The surface this nanobody covers on its target, an acylphosphatase from Nitrospirota, is the edge of a β-sheet together with the helix beside it. Structures and binding outcomes alike are predictions from evaluating modelled interfaces, and nothing here is measured.

Target sequence: MPQIESIHIYVSGKVQGVGYRDFTQRRAADLQLKGYARNLADGRVEIEVEGERAKIEELVQSLRQGPPRSKVTAVDISWGPSSNRFHAFSIRS

Starting nanobody: QVQLAESGGGLVQPGGSLRLSCSASGGTFSRFNFGWYRQAPGKQRELVASIFHGDGGRTNYADSVKGRFTISRDNVEKRVYLEMNNLKPEDTAVYYCNANRFLRDYWGQGTQVTVSS

Numbering runs sequentially along each chain, without an antibody scheme. The target's strand from V75 to G80 crosses the site, and binder residues N33 (CDR1) and S50 (CDR2) hydrogen-bond to its backbone. CDR2 also reaches target Y10 and R44 on the sheet, while CDR3 lies against the helix from R53 to R64. The framework meets target Q3 and the W79 to P81 stretch. Each round mutates the best design so far, the incumbent.

The first round makes F102->L and D105->I in CDR3, and predicted binding is reduced. In the incumbent, F102 rests on target V60, R64 and V75, and D105 forms a salt bridge with target R53. Leucine offers less surface than the ring, and isoleucine cannot pair with a charge. Either could explain why the variant has no reliable placement.

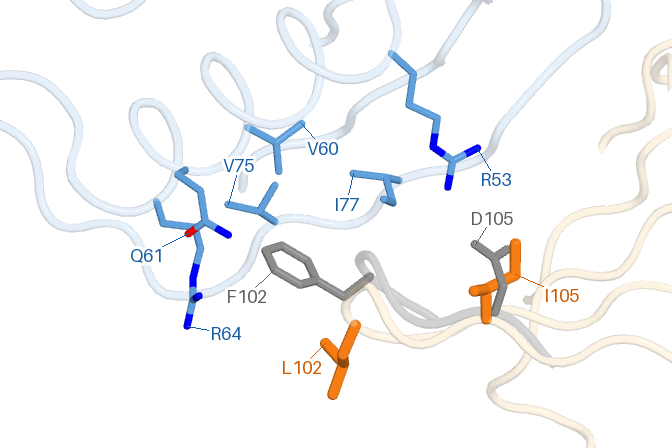
F102->L and D105->I overlaid on the earlier pose, with old side chains gray, new ones orange, and target residues including R53, V60, R64 and V75 blue. The close-ups each come from a single predicted structure, whose polar contacts are dashed; some don't hold up in repeat predictions, and the text doesn't count them.

With N33->Y and F52->Y, round two ranks far lower. Binder N33 bonds to the backbone of target I77, and F52 lies across target Y10, D76 and S78. The variant cannot be positioned with confidence. Plausibly a large ring crowds the strand at 33, or the added hydroxyl at 52 finds no room or partner.

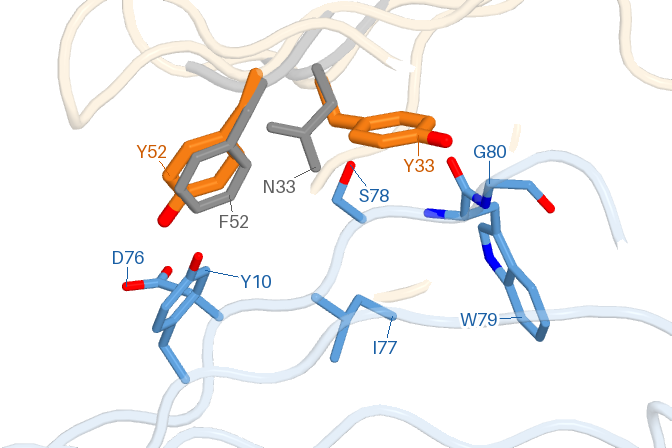
N33->Y and F52->Y laid onto the earlier pose, near target Y10 and D76 to G80.

Round three brings F52->D and R58->E, and predicted binding is much weaker. Both CDR2 residues normally touch target Y10, with R58 also hydrogen-bonding to it. No dependable pose emerges, but the chemistry suggests a cause: the ring's packing surface is gone, and aspartate would put negative charge close to target D76.

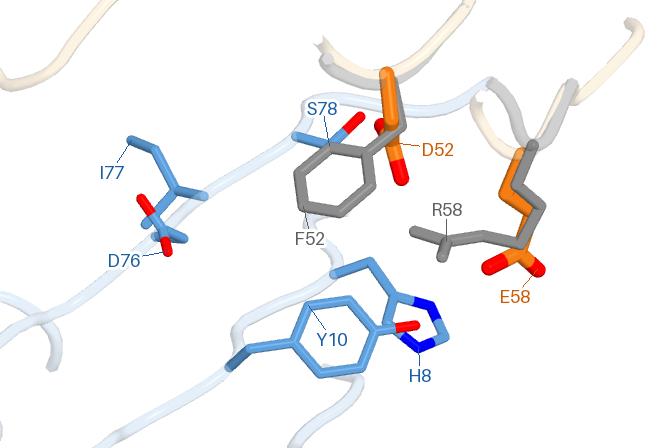
F52->D and R58->E on the earlier pose, with target H8, Y10, D76 and S78.

N33->G with D55->N, in round four, sharply reduces predicted binding. Glycine has no side chain to offer target I77. Asparagine keeps the shape of binder D55 but lacks the charge for its salt bridge with target R44. The docking becomes uncertain, and the two losses cannot be separated.

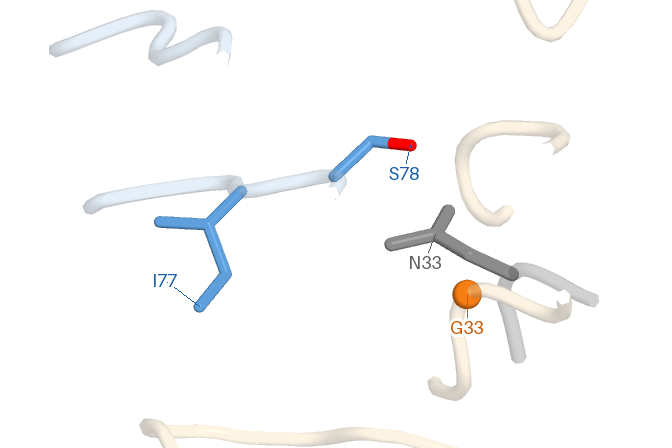
N33->G beside target I77 and S78.

Round five pairs N33->S with G54->L, and predicted binding is improved. Serine only grazes target I77, where asparagine made a hydrogen bond. Leucine, however, packs against target D76, whereas glycine had no lasting contact. Elsewhere, binder H53 settles on D76, F52 extends to I77, and L103 trades I77 for target Q61. The fuller packing of CDR2 is a plausible source of the gain, although the mutations arrive together. Both pass into the new incumbent.

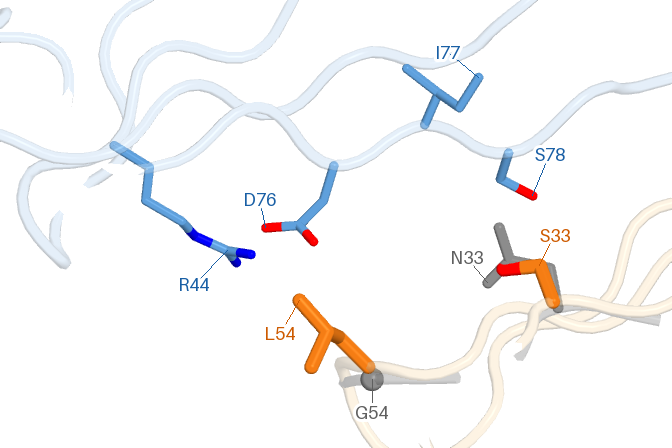
N33->S and G54->L with target R44, D76, I77 and S78.

In round six, L54->G and R104->E give a variant that ranks lower. Returning to glycine gives up the packing on target D76, while binder position 104 has no steady contact as either arginine or glutamate. That points to the missing leucine, though an indirect effect of the charge reversal remains possible.

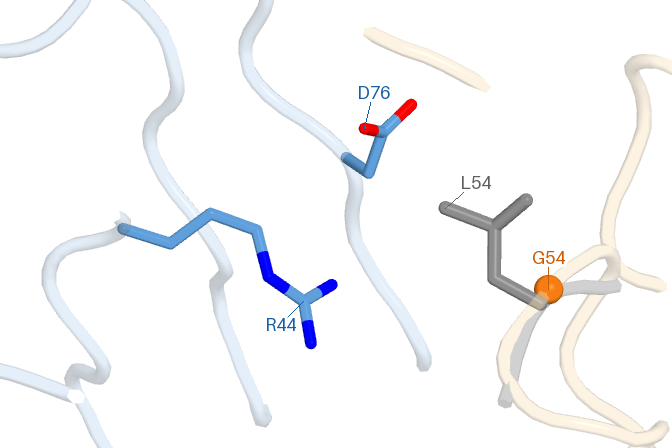
L54->G near target R44 and D76.

Predicted binding falls steeply in round seven, which combines S33->D and F52->Y. Aspartate would bring a charge up to the target strand where serine brushed I77, and backbone carbonyls there would be poor partners for it. Tyrosine again alters the ring that now covers target Y10 and D76 to S78. With no trustworthy pose, either could be responsible.

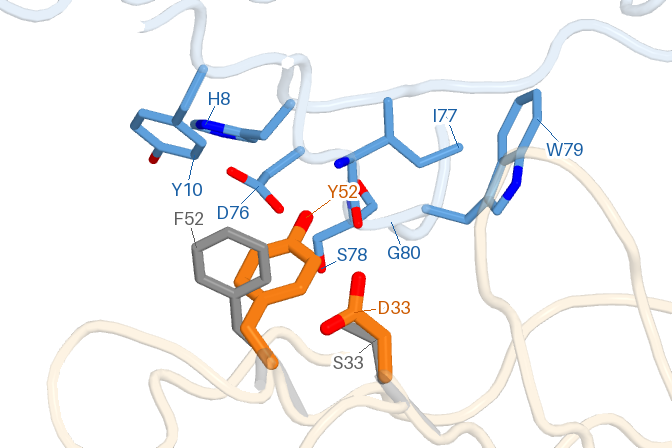
S33->D and F52->Y superposed on the earlier pose, with target Y10 and D76 to G80.

Round eight tries F52->Y alongside F102->V and ranks far below the incumbent. The model cannot settle on a placement. Valine is probably too short to span target V60, R64 and V75 as phenylalanine does. Tyrosine at binder position 52 has now accompanied a large drop with three different partners, which casts suspicion on its hydroxyl without isolating it.

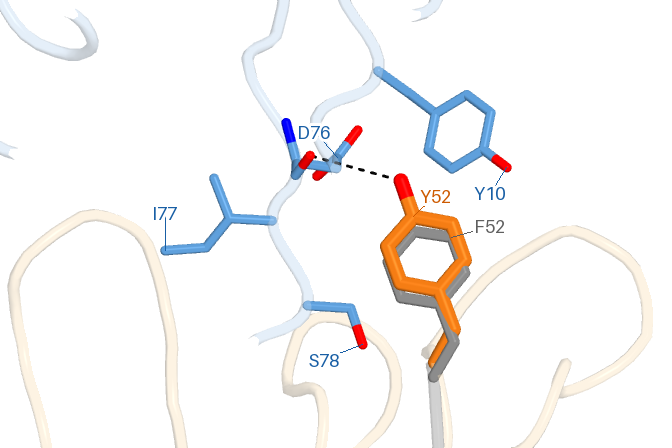
F52->Y against target Y10, D76, I77 and S78.

For S50->N and N100->M, in round nine, predicted binding is much reduced. Binder S50 hydrogen-bonds to the backbone of target W79, and N100 lightly touches target I77 and W79. Both replacements are larger, so crowding along the strand is a reasonable guess, though the pose is too uncertain to show it.

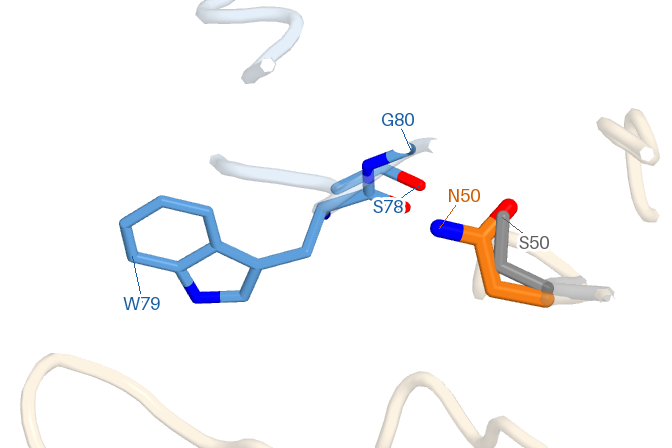
S50->N laid onto the earlier pose, beside target S78, W79 and G80.

Round ten introduces F52->M and L54->P, and the design ranks much lower. Methionine is hydrophobic but lacks the flat, rigid face that F52 presents to the target sheet. Proline restricts the CDR2 backbone and replaces the leucine lying on target D76. Either might unsettle the loop, and no convincing pose is found.

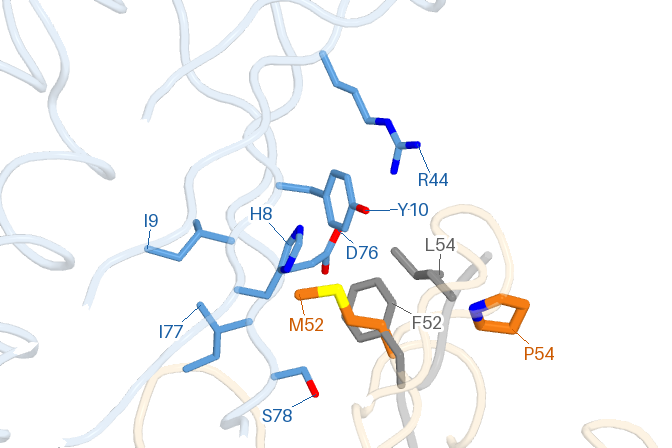
F52->M and L54->P with target Y10, R44 and D76 to S78.

L54->H and L103->R make predicted binding far weaker in round eleven. The two leucines pack on target D76 and on target E57, V60 and Q61, respectively. Arginine might seem a match for E57, but it would also bring a charged group toward nonpolar V60, while histidine makes position 54 more polar. The variant's placement is unresolved, so these remain inferences.

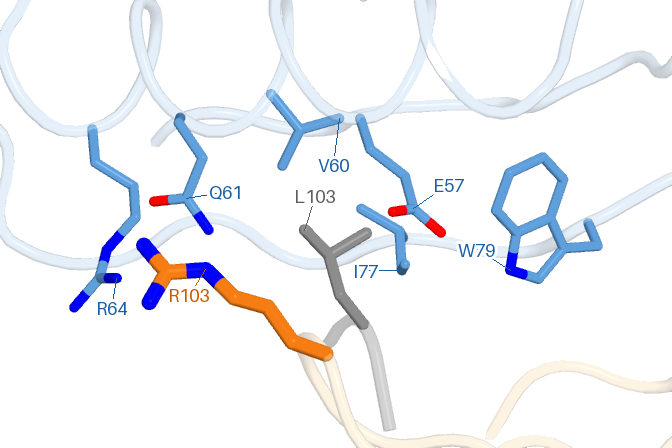
L103->R on the earlier pose, among target E57, V60, Q61, R64 and I77.

Round twelve makes R104->E and D105->E, and predicted binding is stronger. Binder position 104 still has no steady contact. E105 keeps the salt bridge to target R53, and binder N100 now packs on target W79. The longer acid may let CDR3 sit more comfortably, or the added negative charge may suit a helix bearing arginines. Both mutations are carried forward. Since R104->E appears here too, round six's drop looks more attributable to losing L54.

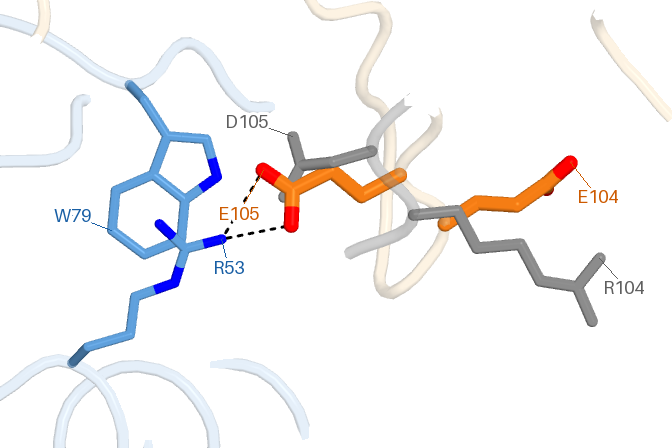
R104->E and D105->E with target R53 and W79.

With F32->L and R58->K, round thirteen ranks higher. Neither residue at binder position 32 holds a contact with the target, and K58 only skims target Y10, to which arginine hydrogen-bonded. Binder L103 regains target I77, while S33 loses a hydrogen bond to the I77 backbone that it makes in the round twelve model. These contacts do not explain the gain. The variant becomes the incumbent.

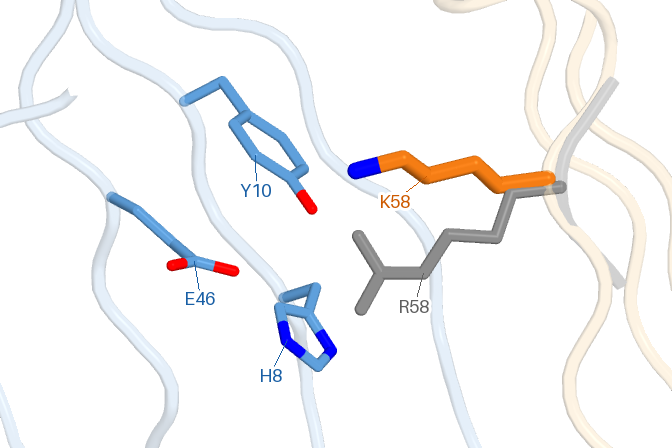
R58->K near target H8, Y10 and E46.

Round fourteen changes L103->Y and E105->S, and predicted binding is greatly reduced. Binder L103 fits among target E57, V60, Q61 and I77, between helix and strand, where tyrosine may be too bulky. Serine cannot maintain the salt bridge to target R53. The model yields no secure arrangement of the chains.

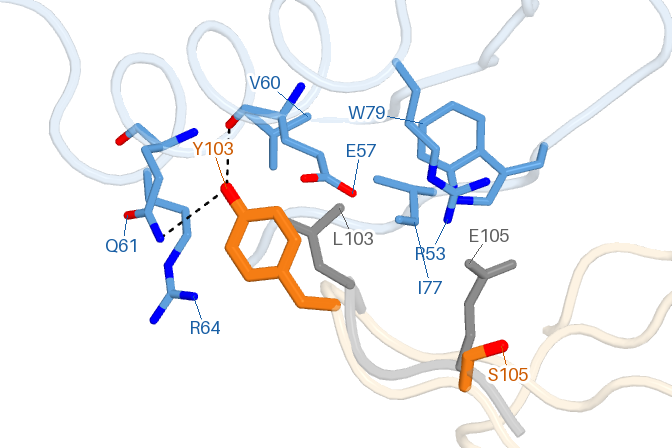
L103->Y and E105->S with target R53, E57, V60, Q61 and I77.

L54->R and E105->Q, in round fifteen, rank far lower. Arginine forms a salt bridge with target D76, but it also comes close to the like charge of target R44. Glutamine gives up the salt bridge to target R53 and merely brushes R53 and W79. The new ion pair evidently fails to compensate, probably because of that repulsion, the lost CDR3 bridge, or both.

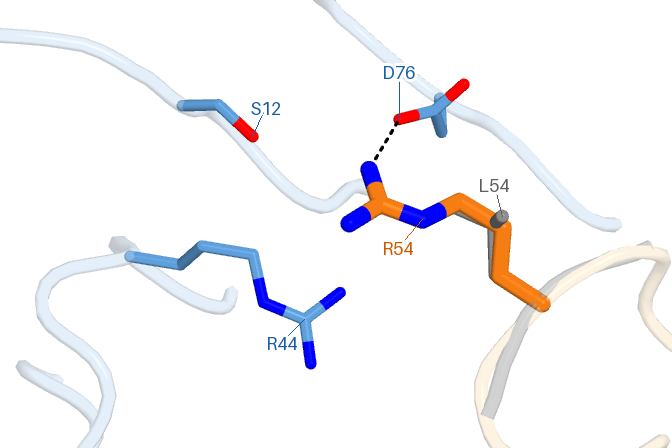
L54->R with target S12, R44 and D76.

Round sixteen combines S50->F with D55->E, and predicted binding is much weaker. Phenylalanine cannot make serine's hydrogen bond to the backbone of target W79 and needs far more room. Glutamate keeps the charge that pairs with target R44 but changes its reach. Without a credible pose, the steric explanation is attractive but unproven.

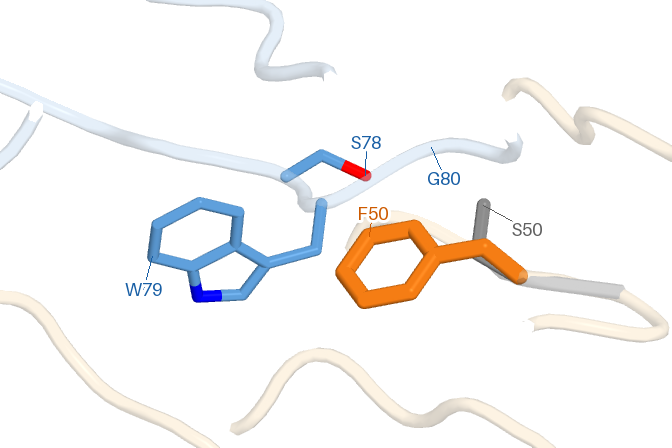
S50->F overlaid on the earlier pose, beside target S78, W79 and G80.

The best design overall is the one from round thirteen. It carries F32->L, N33->S, G54->L, R58->K, R104->E and D105->E, ranks far above the start, and has a confidently modelled interface.

Final nanobody: QVQLAESGGGLVQPGGSLRLSCSASGGTFSRLSFGWYRQAPGKQRELVASIFHLDGGKTNYADSVKGRFTISRDNVEKRVYLEMNNLKPEDTAVYYCNANRFLEEYWGQGTQVTVSS

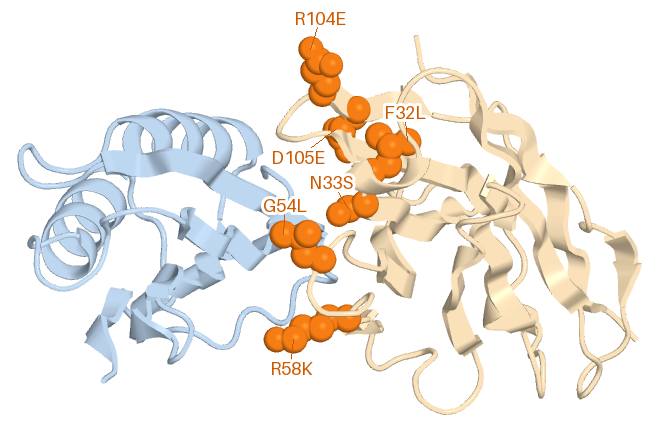
The final complex, with the target pale blue, the binder pale orange, and side chains that differ from the start as orange spheres.

Because the mutations come in pairs, preferences at single positions are inferences. On the sheet, the predictions favor a phenylalanine at binder position 52 over target Y10 and D76 to S78, and a leucine at 54 against D76, where binder H53 also hydrogen-bonds in the final model. Next to the target strand they favor small polar residues, with serine at 33 and, bonding to the W79 backbone, at 50. On the helix they favor F102 over target V60, R64 and V75, and L103 between the helix and target I77. Acids at binder positions 55 and 105 answer target R44 and R53, with aspartate at the former and glutamate at the latter in the best design. The unmutated framework contacts persist, with binder Q44 and R45 on target Q3, L47 on W79 to P81, and A62 on P81.

Binder positions 32, 58 and 104 appear more tolerant of change. The predictions argue against enlarging 33 or 50, neutralizing either salt-bridging acid, replacing the phenylalanines at 52 and 102 even conservatively, or swapping the leucines at 54 and 103 for charged or more polar side chains.